Side-chain chemistry at a minibinder interface with a histidine kinase

A site built mostly from loops poses a mixed chemical problem: aromatic and aliphatic side chains lie among charges and backbone groups, and a binder must compensate for the water it displaces from the polar ones. Here such a site belongs to a target annotated as a histidine kinase, possibly one domain of it. All structures and binding effects described are computed, not measured.

Target sequence: MKFRLLAAATVLTVISSTASADFSGTASITSDYDYRGFAQSAEGFALQGSVDYAHDNGFYASVWGSSLDWGKAYDADIEVDLVVGFSKDIGDSGISWDVGYIGYLYPGLSSVNFGELYGGFSFGDFGVKLSYANDFAGVGDSAWYIDAGYTHEWESGWSVLVYGGYSFGDAFSYRDGLLFGNTDFFNYGTGLGYTFKQLYVEAKIVGTNLSGPFEIDSGVFANDLRAVFTATLSIP

Starting minibinder, 76 residues: MRRRNAEIRDLLERLFDEVNASGGSGDSPEARELAEELKELLADDDDPDDEDARLAVAAYEDGNKFLFRLFYMKYI

Predicted starting complex, target first:
């Protein structure tokens, strides 16, 4: 079984090892770093990479990074994510659980650093995860995120993915009642992938249900319907 | 300076309210005037406590409602 950590949108983890501990890594280029339906590289290319550790006892840790583009006024050029967690199969049920913590770090703009505690289940190609931030993006208010996804890979190397998530909580509800009420929102993605040896290429459509005054249709934090293309190299 | 910080806070709250009143567009003469006043007040302000206010005004100028709200909420 292969371990794959998706630090930005959905963390679905499958851990399998015949050794006591394994290191692995990834390097990617994407046409748009999408985070829960929002463009983090302003619909431009981003370089991404990870170093991953998995232990037979179910412990895992990861460091992931990406270039960013949040606009000219900000020194948010890089995001670094730190992950620790545990994942185990539940007997022979075909169900696995996963719990962990992710820290989002923004060197140069550390006031927006925050973390999330998450927990989830997987069954076959399906996964569901609930995430909680006590101080979302440093704003002083909490946020919840629930997501679910389906990924299937055939022996040919072709794969399909579909996922959705819902962001809600106090960070999305301004305390005096927002202009437009809460800005709880739904994000989604669907696409195709192809794996050949260590190379994985993916094309997907992503977006949110945000509309009207909350829609951003291009550039920094674009949240409309967009195509995203990614190539990832895995390092055993 | 307590009085200067209170003035920055007042102007930024009024800018946020004006963006609210304009349907989130922020393209009203009142919003633009408030933003210019904030920019002038913040131009020589080195106080680290006002960094989020500077970033909020910059996000308003870029038309980025999510970063504007983010830094507004951090400052307030």
């Amino acid at each position: 079984m292969k371990f794959r950590l998706l630090a930005a949108a959905t963390v679905l983890t499958v851990i399998s090892s015949t050794a006591s501990a394994d290191f692995s890594g990834t390097a990617s280029i994407t046409s748009d770093y999408d985070y829960r339906g929002f463009a983090q590289s302003a619909e431009g290319f981003a370089l991404q990479g990870s170093v991953d550790y998995a232990h037979d006892n179910g412990f895992y840790a990861s460091v992931w990074g990406s270039s960013l583009d949040w606009g000219k006024a900000y020194d948010a050029d890089i995001e670094v994510d730190l992950v620790v967690g545990f994942s185990k199969d539940i007997g022979d049920s075909g169900i696995s659980w996963d719990v962990g913590y992710i820290g989002y770090l923004y060197p140069g703009l550390s006031s927006v650093n925050f973390g999330e505690l998450y927990g989830g289940f997987s069954f076959g190609d399906f996964g569901v995860k609930l995430s909680y931030a006590n101080d979302f993006a440093g704003v002083g208010d909490s946020a919840w995120y629930i997501d679910a996804g389906y990924t299937h890979e055939w022996e040919s190397g072709w794969s399909v993915l579909v996922y959705g998530g819902y962001s809600f909580g106090d960070a999305f509800s301004y305390r005096d009642g927002l202009l437009f009420g809460n800005t709880d929102f739904f994000n989604y993605g669907t696409g195709l992938g192809y794996t050949f040896k260590q190379l994985y290429v993916e094309a997907k459509i992503v977006g949110t249900n945000l509309s009207g005054p909350f829609e951003i249709d291009s550039g920094v934090f674009a949240n409309d319907l967009r195509a995203v293309f990614t190539a990832t190299l895995s390092i055993p | 300076m307590r009085r200067r910080n209170a003035e920055i806070r007042d102007l930024l709250e009024r800018l946020f309210d004006e963006v609210n009143a304009s349907g989130g567009s922020g393209d009203s003469p009142e919003a633009r005037e408030l933003a210019e006043e904030l920019k002038e007040l913040l131009a020589d302000d080195d106080d680290p406590d006002d960094e989020d206010a500077r970033l909020a005004v910059a996000a308003y100028e870029d038309g980025n409602k999510f970063l504007f709200r983010l830094f507004y909420m951090k400052y307030i």

Each variant is made from, and compared with, the best design so far, called the incumbent. Substitutions always refer to the binder.

The first variant combines L70G and Y72R in helix 4. L70 grazes target V112, A137 and V139, while Y72 has no consistent partner. The variant is predicted to bind more weakly and cannot be placed reliably. Glycine may destabilize the helix, but the two effects cannot be separated.

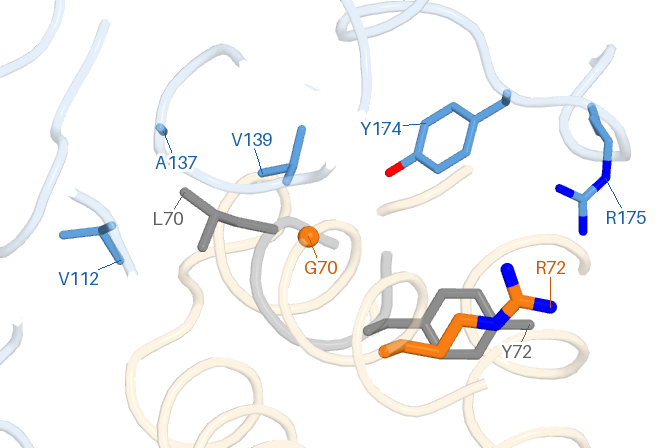
L70G and Y72R near target V112, V139 and Y174, with old side chains gray, new ones orange and target residues blue. In every panel, a dashed line is a polar contact in that particular model; some don't hold up in repeat predictions, and the text doesn't count them.

F66I and M73K also alter helix 4, where F66 rests against target F38, F214 and I216, and M73 against target V139, A171 and Y174. The modelled interface improves, and both substitutions are carried forward. I66 contacts target F38, F180, I216 and F221, while K73 keeps target V139 and forms a salt bridge with target D141. Either a better hydrophobic fit or the new charge pair could be responsible.

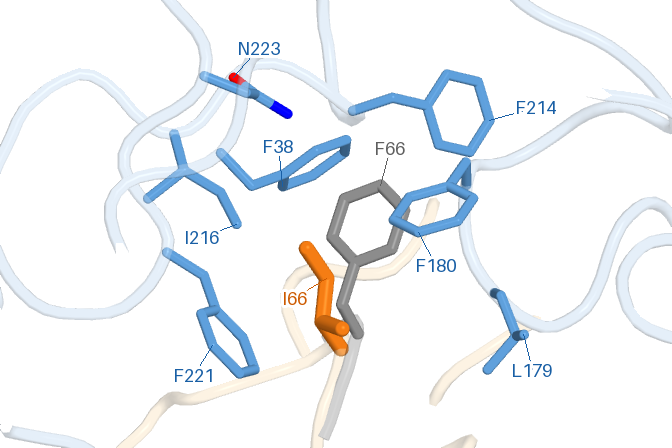
F66I among target F38, F180, F214, I216 and F221.

K74Q replaces a helix 4 lysine that hydrogen-bonds to the backbone of target S111 and G138 and lies against target V112 and V139. Predicted binding weakens, and no dependable pose emerges. The shorter, neutral glutamine probably cannot reproduce lysine's reach to both backbone carbonyls.

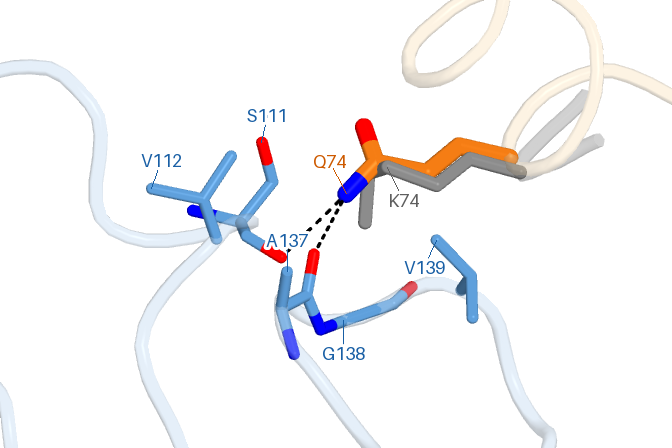
K74Q beside target S111, V112, G138 and V139.

The next variant pairs F16Y in helix 1 with L70M. F16 contacts target R175, and L70 lightly brushes target V112, A137, V139 and L179. Predicted binding is essentially unchanged, so the incumbent stays. Y16 keeps the same partner and M70 remains marginal, suggesting that these similar side chains do similar work, although some contacts rearrange elsewhere.

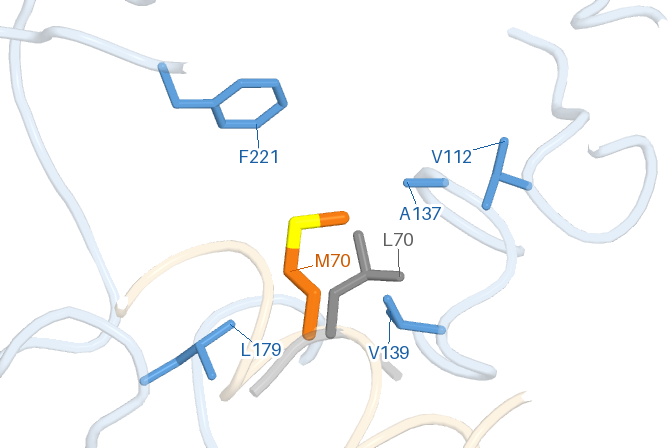
L70M near target V112, A137, V139 and L179.

L55I and I76L exchange isomers. In helix 3, L55 meets target Y74 through packing and a backbone hydrogen bond, whereas the terminal I76 has no regular contact. The modelled interface deteriorates. L76 remains unengaged, and I55 keeps the packing but loses the hydrogen bond. Binder F71 also parts from target Y74, so a poorer fit around this tyrosine may outweigh contacts gained elsewhere.

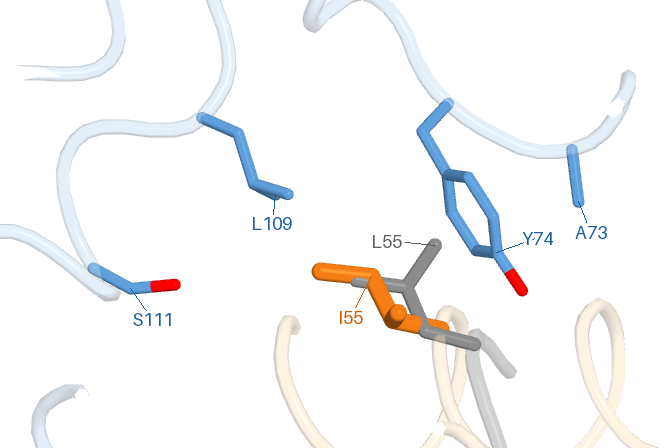
L55I beside target A73, Y74 and L109.

D62E lengthens a helix 3 residue that only skims target A73 and Y74, and L67M changes a helix 4 residue lying against target Y74 and F221. This variant is predicted to bind more tightly and becomes the incumbent. E62 hydrogen-bonds to the backbone of target K72 and A73, and M67 adds target W70. Binder N64 gains a hydrogen bond to that tryptophan's backbone, while binder A59 loses its bond to target Y74. Extra reach plausibly helps at either substituted position.

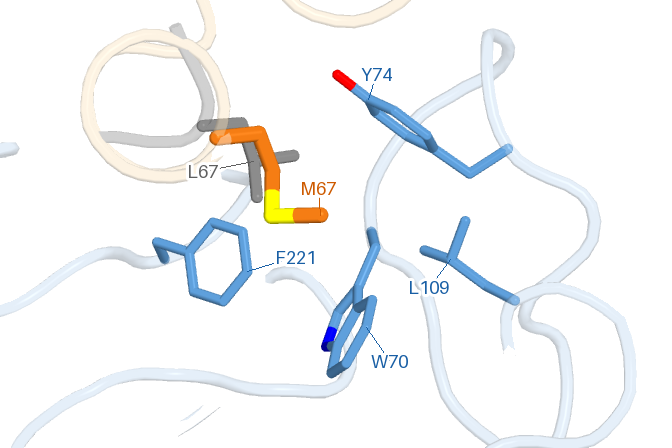
L67M among target W70, Y74 and F221.

D45S, in a loop without steady target contact, accompanies Y72F, whose tyrosine now leans on target Y174. The modelled interface improves, and both are retained. F72 touches target Y174 and L178, while binder E13 and R69 gain hydrogen bonds to target Y174 and the target L178 backbone, respectively. Removing the hydroxyl may suit this nonpolar patch, though an indirect contribution from D45S remains possible.

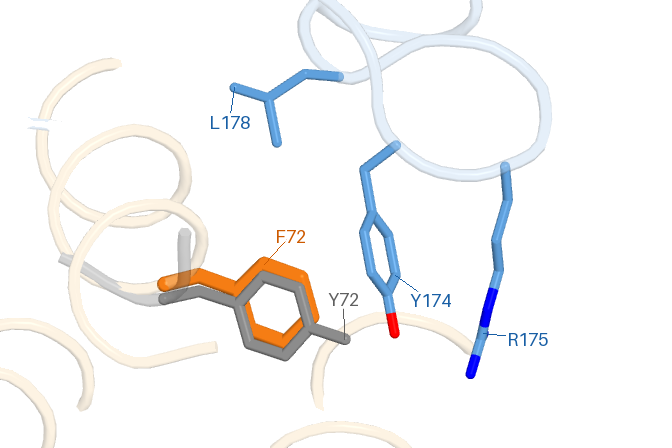
Y72F near target Y174, R175 and L178.

A59G removes a methyl group from helix 3, where A59 scarcely reaches target Y74. The variant is predicted to bind more tightly and replaces the incumbent. G59 restores the backbone hydrogen bond to that tyrosine. Glycine usually costs helix stability, but here it probably permits a closer approach.

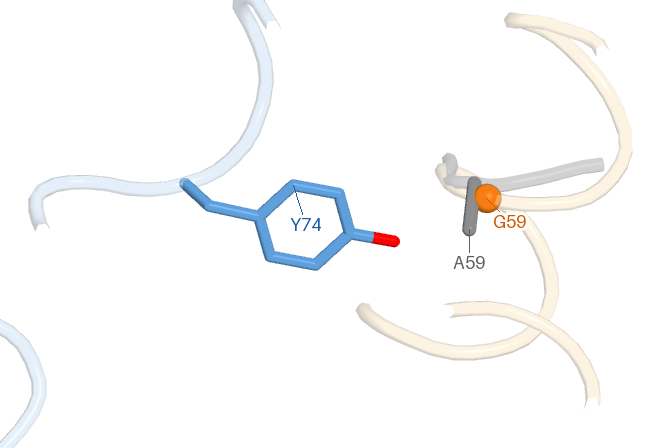
A59G beside target Y74.

G59Q and N64V change that glycine and a loop asparagine, which bonds to the backbone of target W70 and contacts target F221. Predicted binding is far weaker, with no reliable pose. Glutamine may crowd target Y74, and valine cannot form side-chain hydrogen bonds, but neither explanation is tested alone.

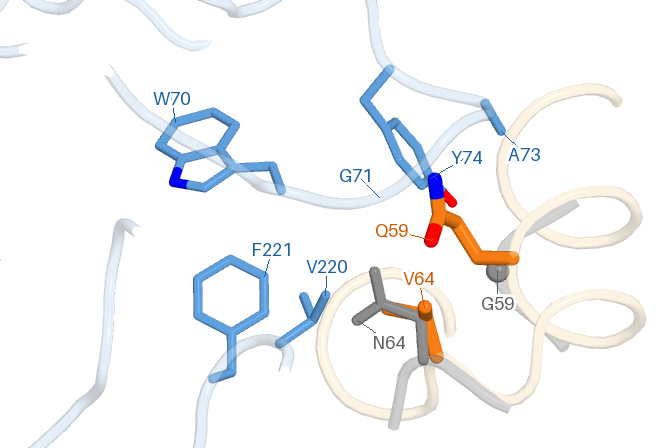
G59Q and N64V, superimposed on the incumbent's pose, near target W70, Y74 and F221.

F72L puts an aliphatic side chain in place of the ring resting on target Y174. The modelled interface is about as good as before, and F72 is kept. Leucine reaches the same tyrosine, although binder E13 loses its hydrogen bond there. Aromaticity therefore seems dispensable at this position.

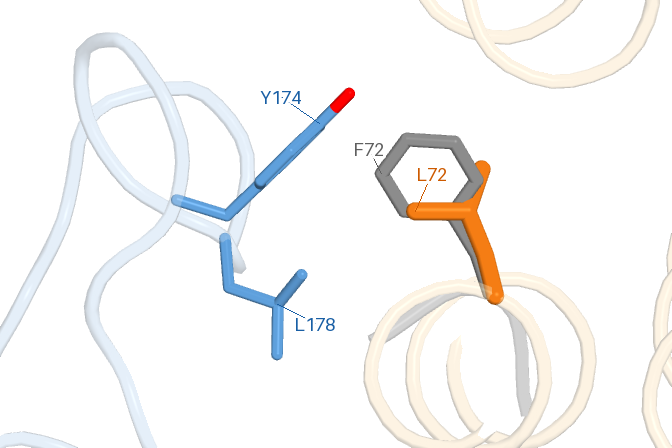
F72L beside target Y174 and L178.

A58E and E62K redistribute charge along helix 3. A58 grazes target A73 and Y74, and E62 bonds to the backbone of target K72 and A73. The modelled interface deteriorates sharply. The binder shifts, with E58 touching target A73, K62 finding no stable partner and several other contacts disappearing. Lysine cannot accept hydrogen bonds from backbone amides as glutamate can, a likely cause, though A58E may contribute.

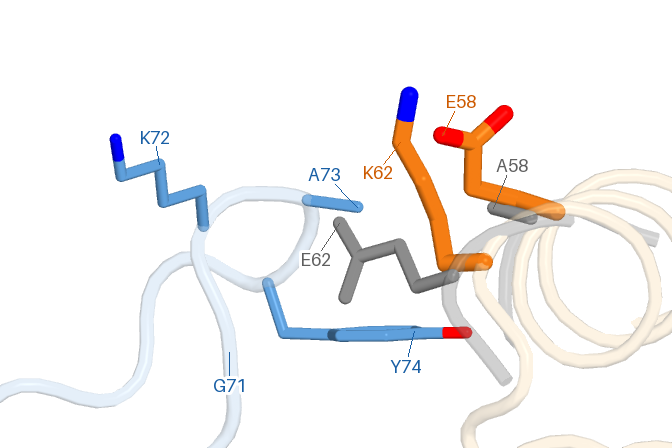
A58E and E62K near target K72, A73 and Y74.

L70Q and K73I reverse the polarity of two helix 4 positions that contact target V139. K73 also pairs with target D141 and, by now, bonds to the backbone of target D170 and S173. The variant is predicted to bind more weakly. Q70 preserves its contact, whereas I73 touches only target Y174, which suggests that the lost lysine interactions matter.

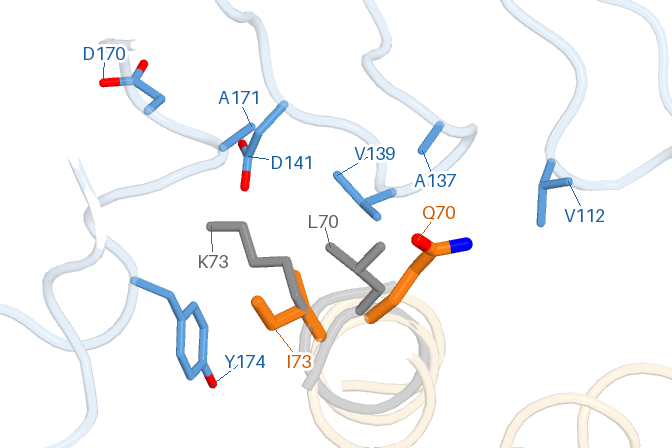
L70Q and K73I among target V139, D141, D170 and Y174.

In helix 1, F16Q replaces a ring now lying on target Y174 and L178, and N20M a residue just within reach of target F180. Predicted binding changes little, and neither is adopted. Q16 merely brushes target L179, while M20 settles against target P213 and F214. Packing gained at one position may offset that lost at the other.

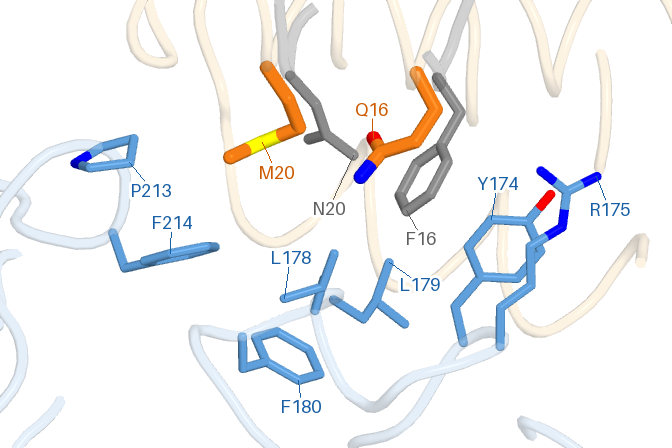
F16Q and N20M near target Y174, L178, P213 and F214.

E62F and L70T replace the glutamate bonded to target K72 and A73 and the leucine against target V139. This variant is predicted to bind much more weakly and has no trustworthy pose from which to read contacts. Phenylalanine cannot supply glutamate's hydrogen bonds, and threonine favors helices less than leucine, so both may contribute.

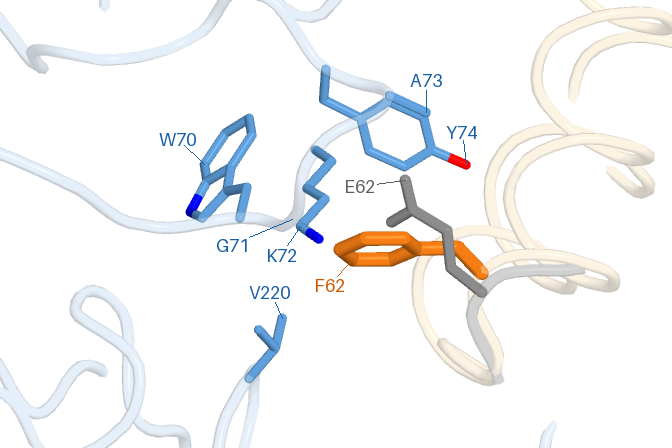
E62F, superimposed on the incumbent's pose, beside target K72, A73 and Y74.

K73L alone changes the lysine that links target D141 with the backbone of target D170 and S173. The modelled interface deteriorates. L73 lies against target V139 and Y174 but makes none of those polar interactions. Together with the methionine and isoleucine comparisons, this suggests that hydrophobic packing does not replace the charged amine.

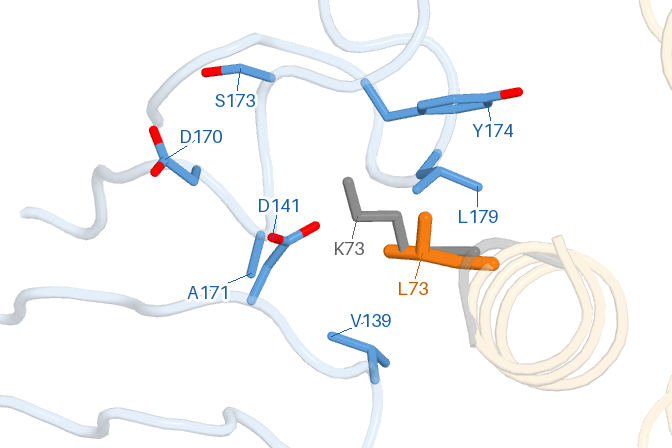
K73L among target V139, D141, D170, S173 and Y174.

The best design overall is thus the incumbent established by A59G. It carries D45S, A59G, D62E, F66I, L67M, Y72F and M73K, has a confidently modelled interface, and is predicted to bind far more tightly than the starting design.

Final sequence: MRRRNAEIRDLLERLFDEVNASGGSGDSPEARELAEELKELLADSDDPDDEDARLAVAGYEEGNKIMFRLFFKKYI

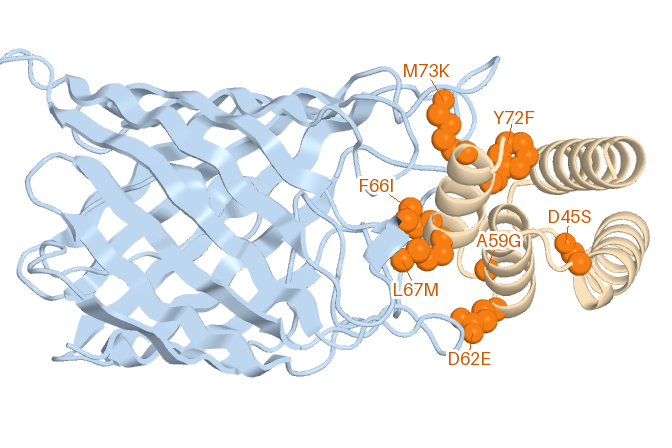
The final complex, with the target pale blue, the binder pale orange and side chains that differ from the start as orange spheres.

The predictions favor a binder whose helix 4 combines hydrophobic packing with long, positively charged side chains. I66 and M67 meet the target's aromatic residues around F221, F71 covers target Y74, L109 and V112, and either phenylalanine or leucine at binder position 72 serves against target Y174. Single substitutions support lysine at both 73 and 74, the former reaching target D141 and both bonding to loop backbone.

On helix 3, the predictions favor leucine at 55 and glycine at 59 beside target Y74. Evidence from paired substitutions, which is less certain, supports glutamate at binder position 62, asparagine at 64 and leucine or methionine at 70, while positions 16 and 20 appear more tolerant. The changes to avoid are neutralizing either lysine, adding bulk at 59, and replacing the side chains at 62 and 64 with ones that cannot make the same hydrogen bonds to the target's backbone.